Substitutions in a minibinder against a ribonucleotide reductase subunit

The target was the alpha subunit of ribonucleotide-diphosphate reductase from Rhodobacterales, possibly just one domain of it.

Target sequence: MASFRMDCVLEWDGILSDPMTLTVNVIPDGPDHRGAGSFAMPTRFIGTAMRSEAPLRAIAHDGSGFDLTVHRFDMTTGIAYFRTLGALPVEDRRSA

Starting binder: RRFRIILTLDRDRLSEADREAILAGMDIIRANGGRVTKRVFARVYRVLRPHFGDDFELVLEEVN

Predicted structure:
Amino acid sequence: MASFRMDCVLEWDGILSDPMTLTVNVIPDGPDHRGAGSFAMPTRFIGTAMRSEAPLRAIAHDGSGFDLTVHRFDMTTGIAYFRTLGALPVEDRRSA
Amino acid sequence: RRFRIILTLDRDRLSEADREAILAGMDIIRANGGRVTKRVFARVYRVLRPHFGDDFELVLEEVN
């Protein structure tokens, strides 16, 4: 599983974003997996998403998710680039 | 030829003023029709530098 899209919301300090979609690249890291990816940053969320020592949390429809930090931002397009914190939970994407 | 402006941050924390500076930089790009020139890049840099000091990198990247 090299890349996938994830419909989610971001959570920061108890505040949720509007619905959004992440592009997540799965990167093997020894026995674990790490993630890196991108998403279109909501304008009103820009400072919030990039100003916290606490990680942002991406939360999928089923309540699963992971923590992430934004480290690169395209100011022309509004696309943010992130890395996951810690190991990325591996999910089975073969289910219909 | 088209260009884009990439912001890289080396910190996990932004103040509200830092957020406002990023938004102001994006507004400069938008006010120029989304076109990125060396002059636009310099204006964006001047807006960000007071807020981020040496903790950021701003890169002008060619697109296509």
């Amino acid at each position: 599983m090299a890349s996938f899209r994830m419909d989610c919301v971001l959570e920061w300090d108890g505040i949720l974003s509007d619905p959004m979609t992440l592009t997540v690249n799965v990167i093997p890291d020894g026995p674990d997996h790490r993630g890196a990816g991108s998403f279109a940053m909501p304008t009103r969320f820009i400072g919030t998403a990039m100003r916290s020592e606490a990680p942002l949390r991406a939360i999928a429809h089923d309540g699963s998710g992971f923590d992430l930090t934004v480290h690169r931002f395209d100011m022309t397009t509004g696309i943010a680039y992130f890395r996951t914190l810690g190991a990325l939970p591996v999910e089975d994407r073969r289910s219909a | 030829r088209r260009f884009r402006i990439i912001l890289t941050l080396d910190r996990d924390r932004l103040s509200e003023a830092d957020r406002e500076a990023i938004l102001a930089g994006m507004d400069i790009i938008r006010a120029n029709g989304g076109r990125v020139t060396k002059r636009v890049f310099a204006r964006v840099y001047r807006v960000l530098r007071p807020h981020f000091g040496d903790d950021f990198e701003l890169v002008l990247e060619e697109v296509n």

Every structure and every change in binding described here was computed from modelled interfaces, and none was measured.

1. We began with Leu7Phe, Leu14Phe and Leu48Val. The binder's Leu7, in its first strand, lay against target Met50 and Met75 and shared a backbone hydrogen bond with Phe73. Its loop residue Leu14 grazed Gly47, Met50 and Arg51, and its helical Leu48 rested on Met75. Predicted binding was essentially unchanged, so the starting design remained the incumbent, our best so far. Phe7 kept the leucine's contacts, Phe14 made fuller ones and Val48 drew back from Met75, so gains and losses may have cancelled.

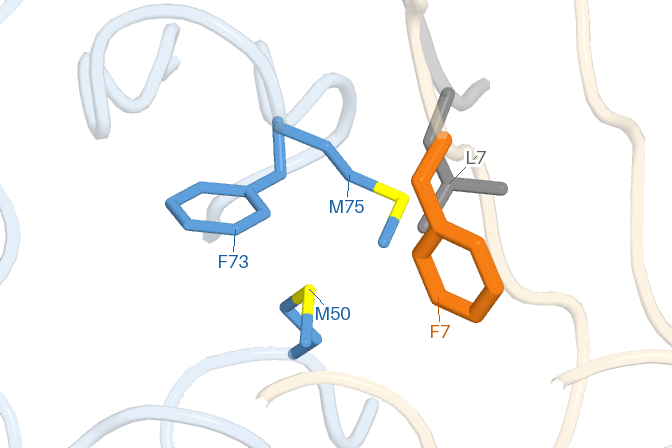
Leu7Phe beside target Met50, Phe73 and Met75, with the old side chain in gray, the new one in orange and the target's residues in blue. Throughout, dashed lines are the polar contacts of just the one model drawn; the text follows the consensus of the predictions, so the two can differ.

2. Arg19Lys changed a residue in the binder's first helix that only brushed target Thr43, Arg44 and Ile46. Predicted affinity held steady, and the incumbent stayed. Lys19 settled against target Gly47, and this trade of one flexible, positive side chain for another apparently mattered little.

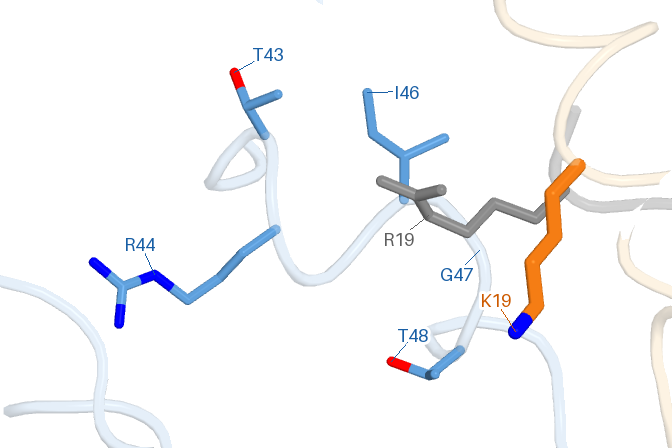
Arg19Lys near target Thr43, Arg44, Ile46, Gly47 and Thr48.

3. Arg19Phe put an aromatic ring in place of the same lightly engaged arginine. Predicted binding was weaker, and we kept the arginine. Phe19 leaned on target Ile46, while the binder's Ile22 lost its own contact there. The ring may have displaced a more useful neighbor.

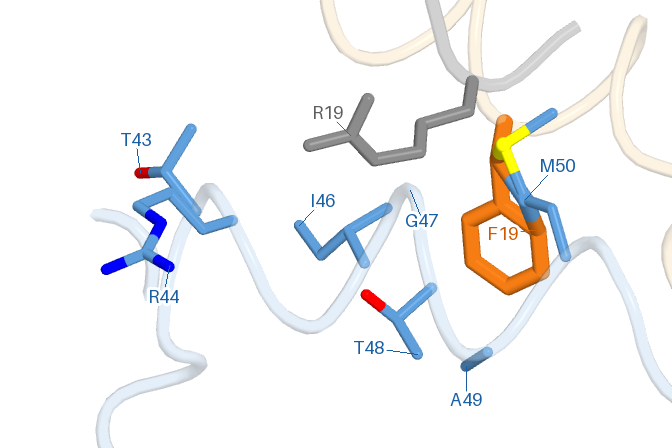
Arg19Phe along the target's helix from Thr43 to Met50.

4. Ile22Gly removed a first-helix side chain that nestled against target Ile46 and Met50. It was predicted to destabilize the complex severely and was dropped. No reliable binding arrangement emerged, so there were no new contacts to inspect. Glycine probably left a hole in the hydrophobic interface, and may also have loosened the helix.

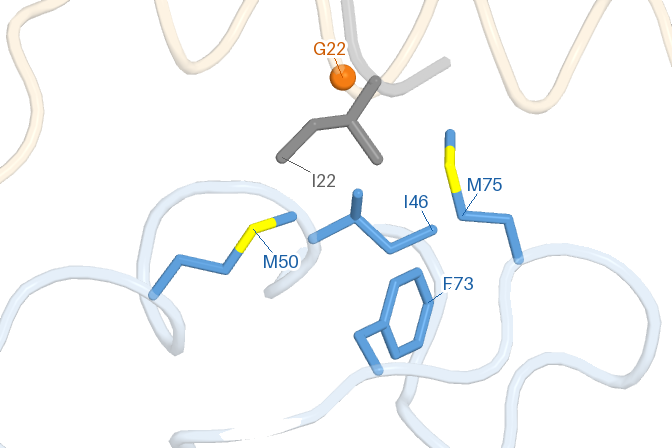
Ile22Gly with target Ile46, Met50, Phe73 and Met75.

5. Ile5Lys altered the binder's first strand, where Ile5 touched target Met75 and hydrogen-bonded through its backbone to Met75 and Thr76. Predicted affinity was much lower, and the incumbent stood. Again the binder could not be placed with confidence. Lysine can make the same backbone bonds, so the likelier trouble was a charge in a hydrophobic position.

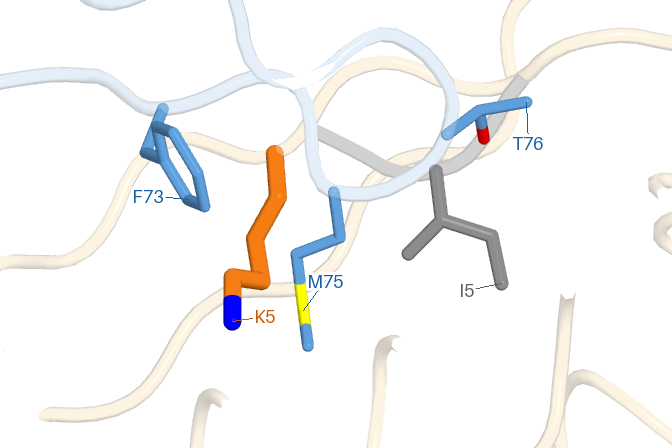
Ile5Lys laid onto the incumbent's pose, near target Phe73, Met75 and Thr76.

6. Arg4His changed the adjacent strand residue, which lay against target Asp74 and formed a salt bridge with it. Predicted binding was stronger, and this variant became the incumbent. His4 hydrogen-bonded to Asp74 and touched both it and Thr76. Elsewhere, binder Asp10 gained a salt bridge to target Arg51, while Ile5 stopped resting against Met75. The compact ring may have fitted this edge better than a long arginine.

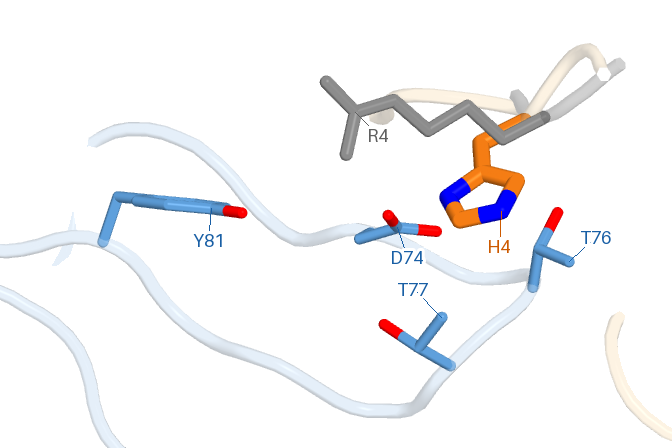
Arg4His with target Asp74, Thr76, Thr77 and Tyr81.

7. Asp12Ser and Leu14Pro both fell in the loop after the binder's first strand. Asp12 sat against target Glu53, negative beside negative, and Leu14 touched Gly47. The pair was predicted to stabilize the complex and was carried forward. Ser12 only skimmed Arg51 and Glu53, while Pro14 met both Gly47 and Thr48. Relief of repulsion and a stiffer loop were both plausible reasons, and this variant could not separate them.

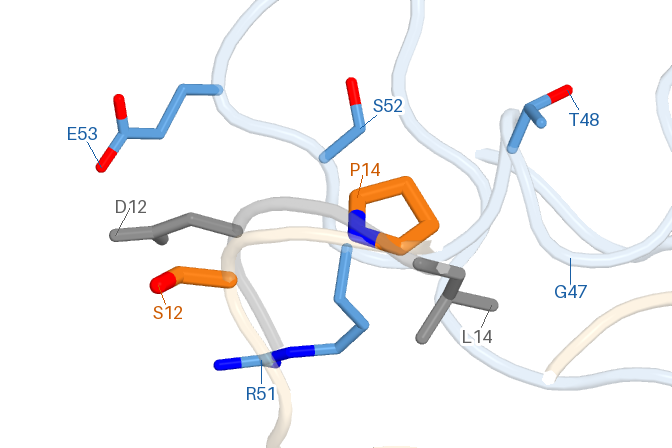
Asp12Ser and Leu14Pro beside target Gly47, Thr48, Arg51, Ser52 and Glu53.

8. Next came Leu9Met, Arg11Lys and Arg13Gly. The binder's Leu9, in the strand, rested on target Met50. In the loop, Arg11 grazed Met50 and Arg51, and Arg13 had no lasting contact. Predicted affinity was higher, and all three substitutions entered the incumbent. Met9 reached Arg51 as well as Met50, and Gly13 brushed Arg51. Lys11 lay along target residues Met50 to Glu53 and hydrogen-bonded to the backbone of Ala49, Met50 and Val70, as suits an amino group among carbonyl oxygens. Binder Asp10 and Ser12 also gained backbone hydrogen bonds to Arg51. The whole loop seemed better seated, though no substitution could be credited alone.

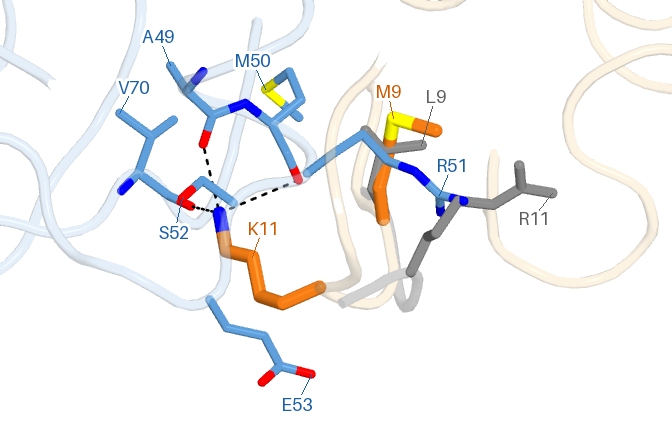
Arg11Lys and Leu9Met with target Ala49 to Glu53 and Val70.

9. Ile6Arg was paired with Pro14Thr. The binder's strand residue Ile6 lay across target Arg72 and Asp74, and Pro14 now touched Trp12, Thr48 and Ser52 of the target. The pair was predicted to destabilize the complex and was set aside. Arg6 formed a salt bridge to Asp74 but brought its charge close to Arg72. Thr14 lost Trp12, and binder Ser12 lost its backbone bond to Glu53. Repulsion, a slacker loop or both could have been responsible.

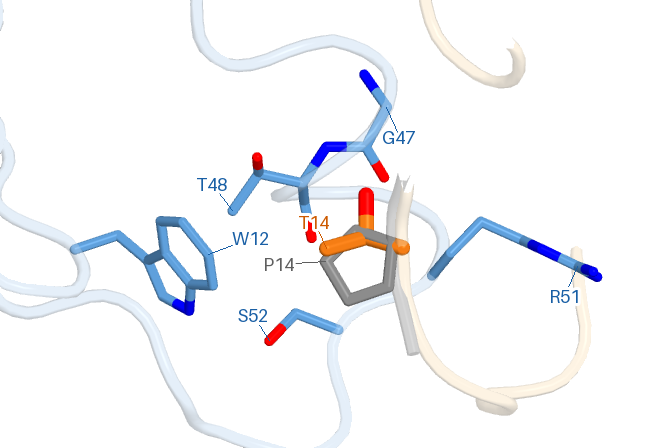
Pro14Thr near target Trp12, Gly47, Thr48, Arg51 and Ser52.

10. Ser12Glu replaced a loop serine that by now hydrogen-bonded to target Arg51 and had backbone bonds to both Arg51 and Glu53. Predicted binding was far weaker, so serine stayed. Glu12 lost those bonds and sat near the like-charged Glu53, and binder Lys11 lost its bond to Ala49. Repulsion probably unseated the loop, which fitted the earlier gain when Asp12 was among the residues replaced.

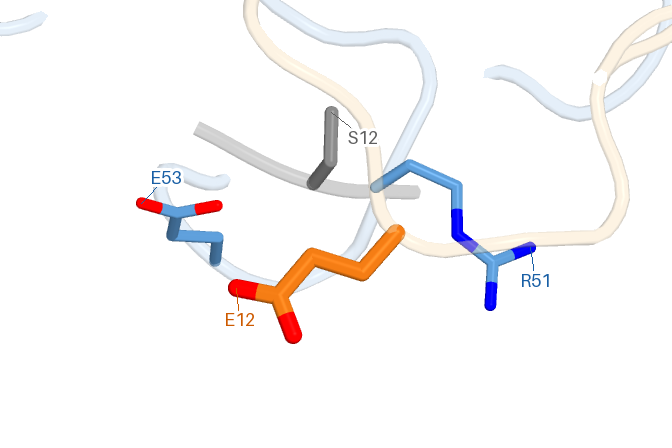
Ser12Glu near target Arg51 and Glu53, with the incumbent laid onto the new pose.

11. This variant combined His4Arg, Lys11Arg and Leu23Arg. The binder's His4 bonded to target Asp74, Lys11 to the backbone of Ala49, Met50 and Val70, and Leu23, in the first helix, covered Thr43 and Ile46. Predicted affinity fell sharply, and the incumbent remained. Arg4 regained the Asp74 salt bridge and bonded to Tyr81, but came near the positive Arg72. Arg11 merely brushed Arg51, and Arg23 hardly reached Thr43. Both the loop's anchoring and a hydrophobic contact had gone, so the blame could not be assigned to one site.

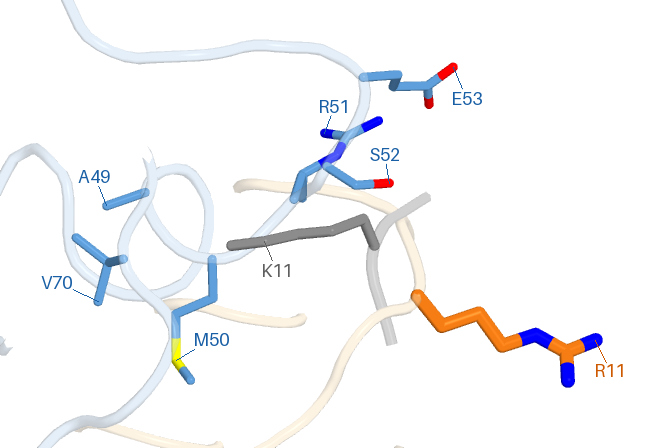
Lys11Arg with target Ala49 to Glu53 and Val70.

12. Arg19Asn returned to the binder's first helix, where the arginine now rested on target Thr43 and Arg44. Predicted binding was about the same, and the substitution was not kept. Asn19 hydrogen-bonded to the backbone of Arg44, Ile46 and Gly47, but binder Lys11 and Ser12 lost contacts with Glu53, perhaps offsetting the gain. Position 19 seemed to accept polar side chains more readily than an aromatic ring.

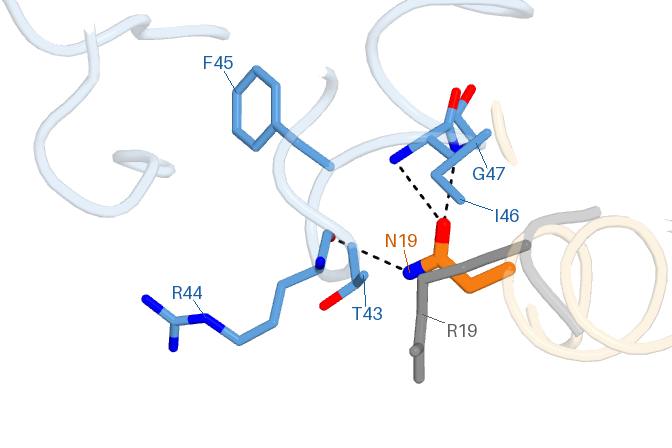
Arg19Asn beside target Thr43 to Gly47.

13. Met9Gly and Leu23Ala shortened two binder side chains, the first lying against target Met50 and Arg51, the second against Thr43 and Ile46. Together they were predicted to destabilize the complex greatly, and neither was kept. Gly9 scarcely reached Met50, Ala23 had no steady partner, and binder Lys11 lost its bonds to Ala49 and Met50. Lost hydrophobic packing at either site may have loosened the loop's hold too.

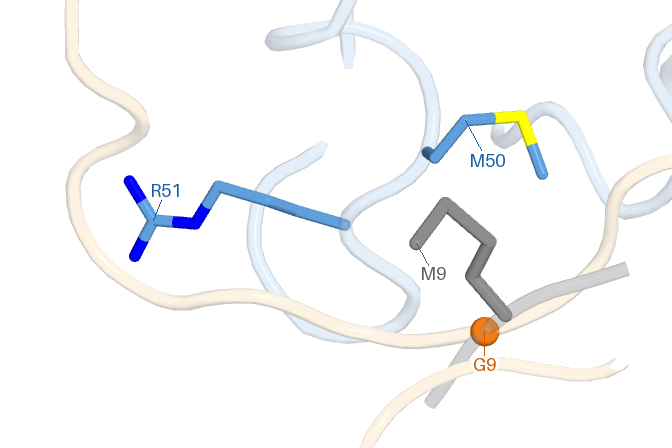
Met9Gly with target Met50 and Arg51.

14. Lys11Leu changed only the loop lysine that bonded to the target's backbone at Ala49, Met50 and Val70. Predicted affinity was far lower, and lysine stayed. Leu11 bonded through its own backbone to target Ser52, while binder Met9, Asp10 and Ser12 all lost contacts with Arg51. Leucine's side chain cannot donate hydrogen bonds, which suggested that the lysine's amino group had been holding the loop in place.

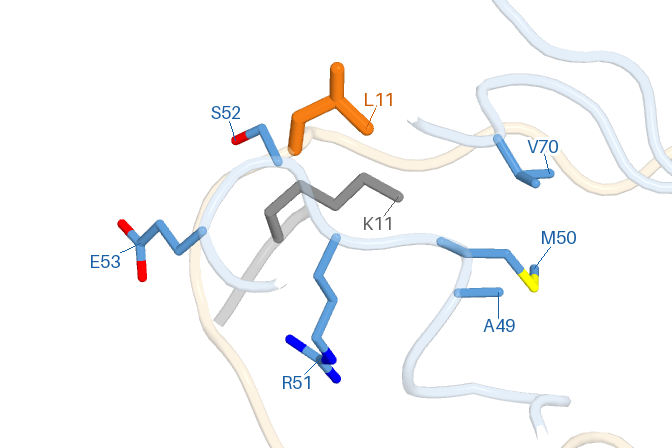
Lys11Leu with target Ala49 to Glu53 and Val70.

15. We then saw Asp10Trp, Gly34Ala and Glu61Asp together. In the binder's loops, Asp10 had a backbone hydrogen bond to target Arg51 and Gly34 grazed Thr76. Glu61, in the second strand, formed a salt bridge with Arg72. Predicted binding was much weaker, and the incumbent stood. Ala34 and Asp61 kept their predecessors' contacts, but Trp10 found no steady partner, and binder Leu7, Thr8 and Met9 each lost a contact. That made the bulky tryptophan a suspect, although effects of the other two on the fold could not be excluded.

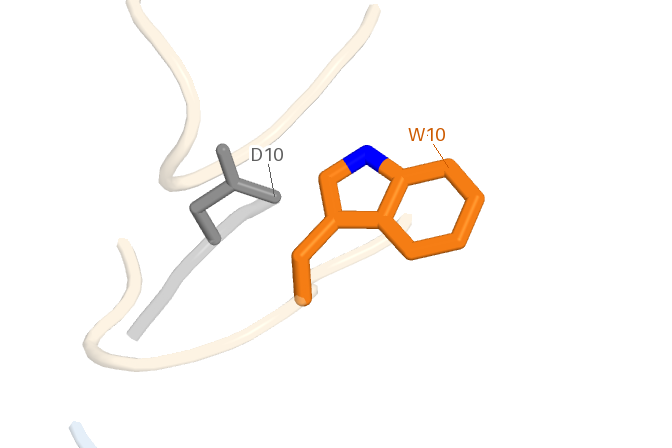
Asp10Trp with the incumbent laid onto the new pose and no target residue close enough to draw.

16. Phe3Gln came with Lys11Glu. The binder's strand residue Phe3 only brushed target Thr76, whereas Lys11 bonded to Ala49, Met50 and Val70 and lay against Glu53. The variant was predicted to destabilize the complex strongly and was discarded. Gln3 still brushed Thr76, but Glu11 had no lasting contact. A carboxylate would be poorly suited to carbonyl oxygens and to Glu53, though losing Phe3 may also have mattered.

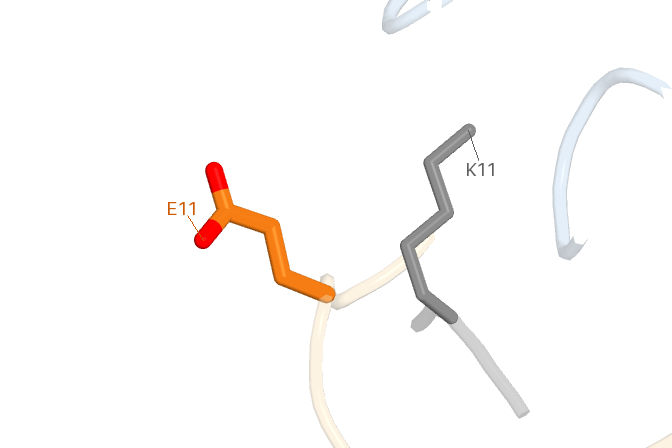
Lys11Glu with the incumbent laid onto the new pose and no target residue within drawing range.

17. Pro14Glu and Asp18Met replaced the binder's loop proline, which touched target Trp12, Thr48 and Ser52, and a first-helix aspartate that lay against Arg51. Predicted affinity dropped steeply, so both original residues stayed. Neither newcomer held a contact, and binder Met9 and Asp10 also let go of Arg51. The loop may have missed proline's rigidity, or Arg51 its acidic neighbor.

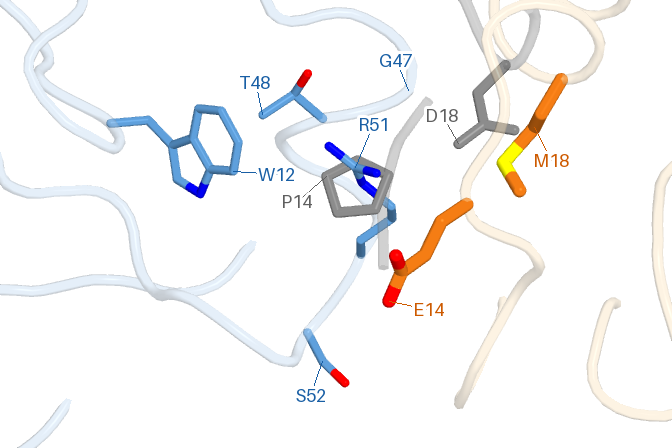
Pro14Glu and Asp18Met near target Trp12, Gly47, Thr48, Arg51 and Ser52.

18. Lys11Trp put a large ring in place of the lysine bonded to target Ala49, Met50 and Val70. Predicted binding was far weaker, and the incumbent was retained. Trp11 touched only Arg51, and binder Asp10 and Ser12 lost backbone bonds to Arg51 and Glu53, respectively. Like arginine, leucine and glutamate, tryptophan failed to reproduce the lysine's bonds, suggesting that the site called for a slender chain with a small, positive tip.

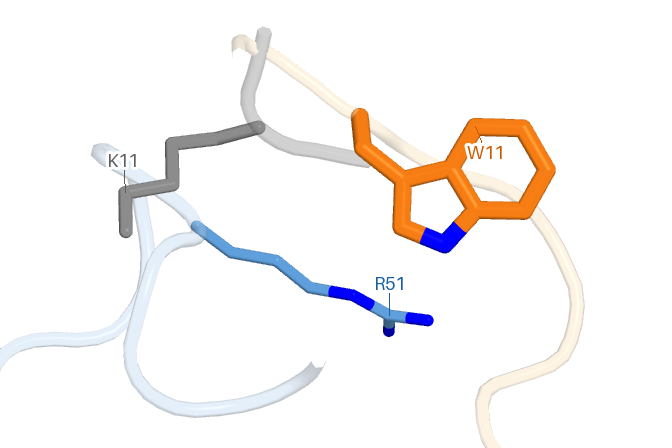
Lys11Trp beside target Arg51, with the incumbent laid onto the new pose.

The best design overall was therefore variant 8, carrying Arg4His, Leu9Met, Arg11Lys, Asp12Ser, Arg13Gly and Leu14Pro. Its interface was modelled with confidence, and its predicted binding was far stronger than that of the starting design.

Final binder: RRFHIILTMDKSGPSEADREAILAGMDIIRANGGRVTKRVFARVYRVLRPHFGDDFELVLEEVN

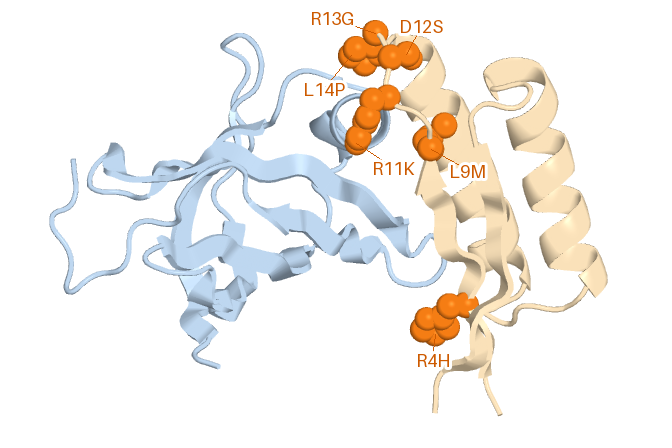
The whole final complex, with the target in pale blue, the binder in pale orange and the side chains that differ from the start as orange spheres.

For this target, the predictions favored a binder strand paired with the backbone of Phe73 and Met75, and a hydrophobic face covering Ile46, Met50, Phe73 and Met75. Binder Leu7, Met9, Ile22, Leu23, Met26, Ile29, Val44 and Leu48 supplied that face, and Ile5 appeared to need a nonpolar side chain as well. At the edge, histidine was preferred to arginine at binder position 4, beside target Asp74, while binder Glu61 paired with target Arg72.

The predictions also favored a loop fastened along the target from Ala49 to Glu53. This meant lysine at binder position 11 to bond to the target's backbone, a small neutral serine at 12 and, less certainly, proline at 14. They argued against an acid beside target Glu53, any of the tested replacements for binder Lys11, an aromatic ring at binder position 19, and trimming or charging the hydrophobic face.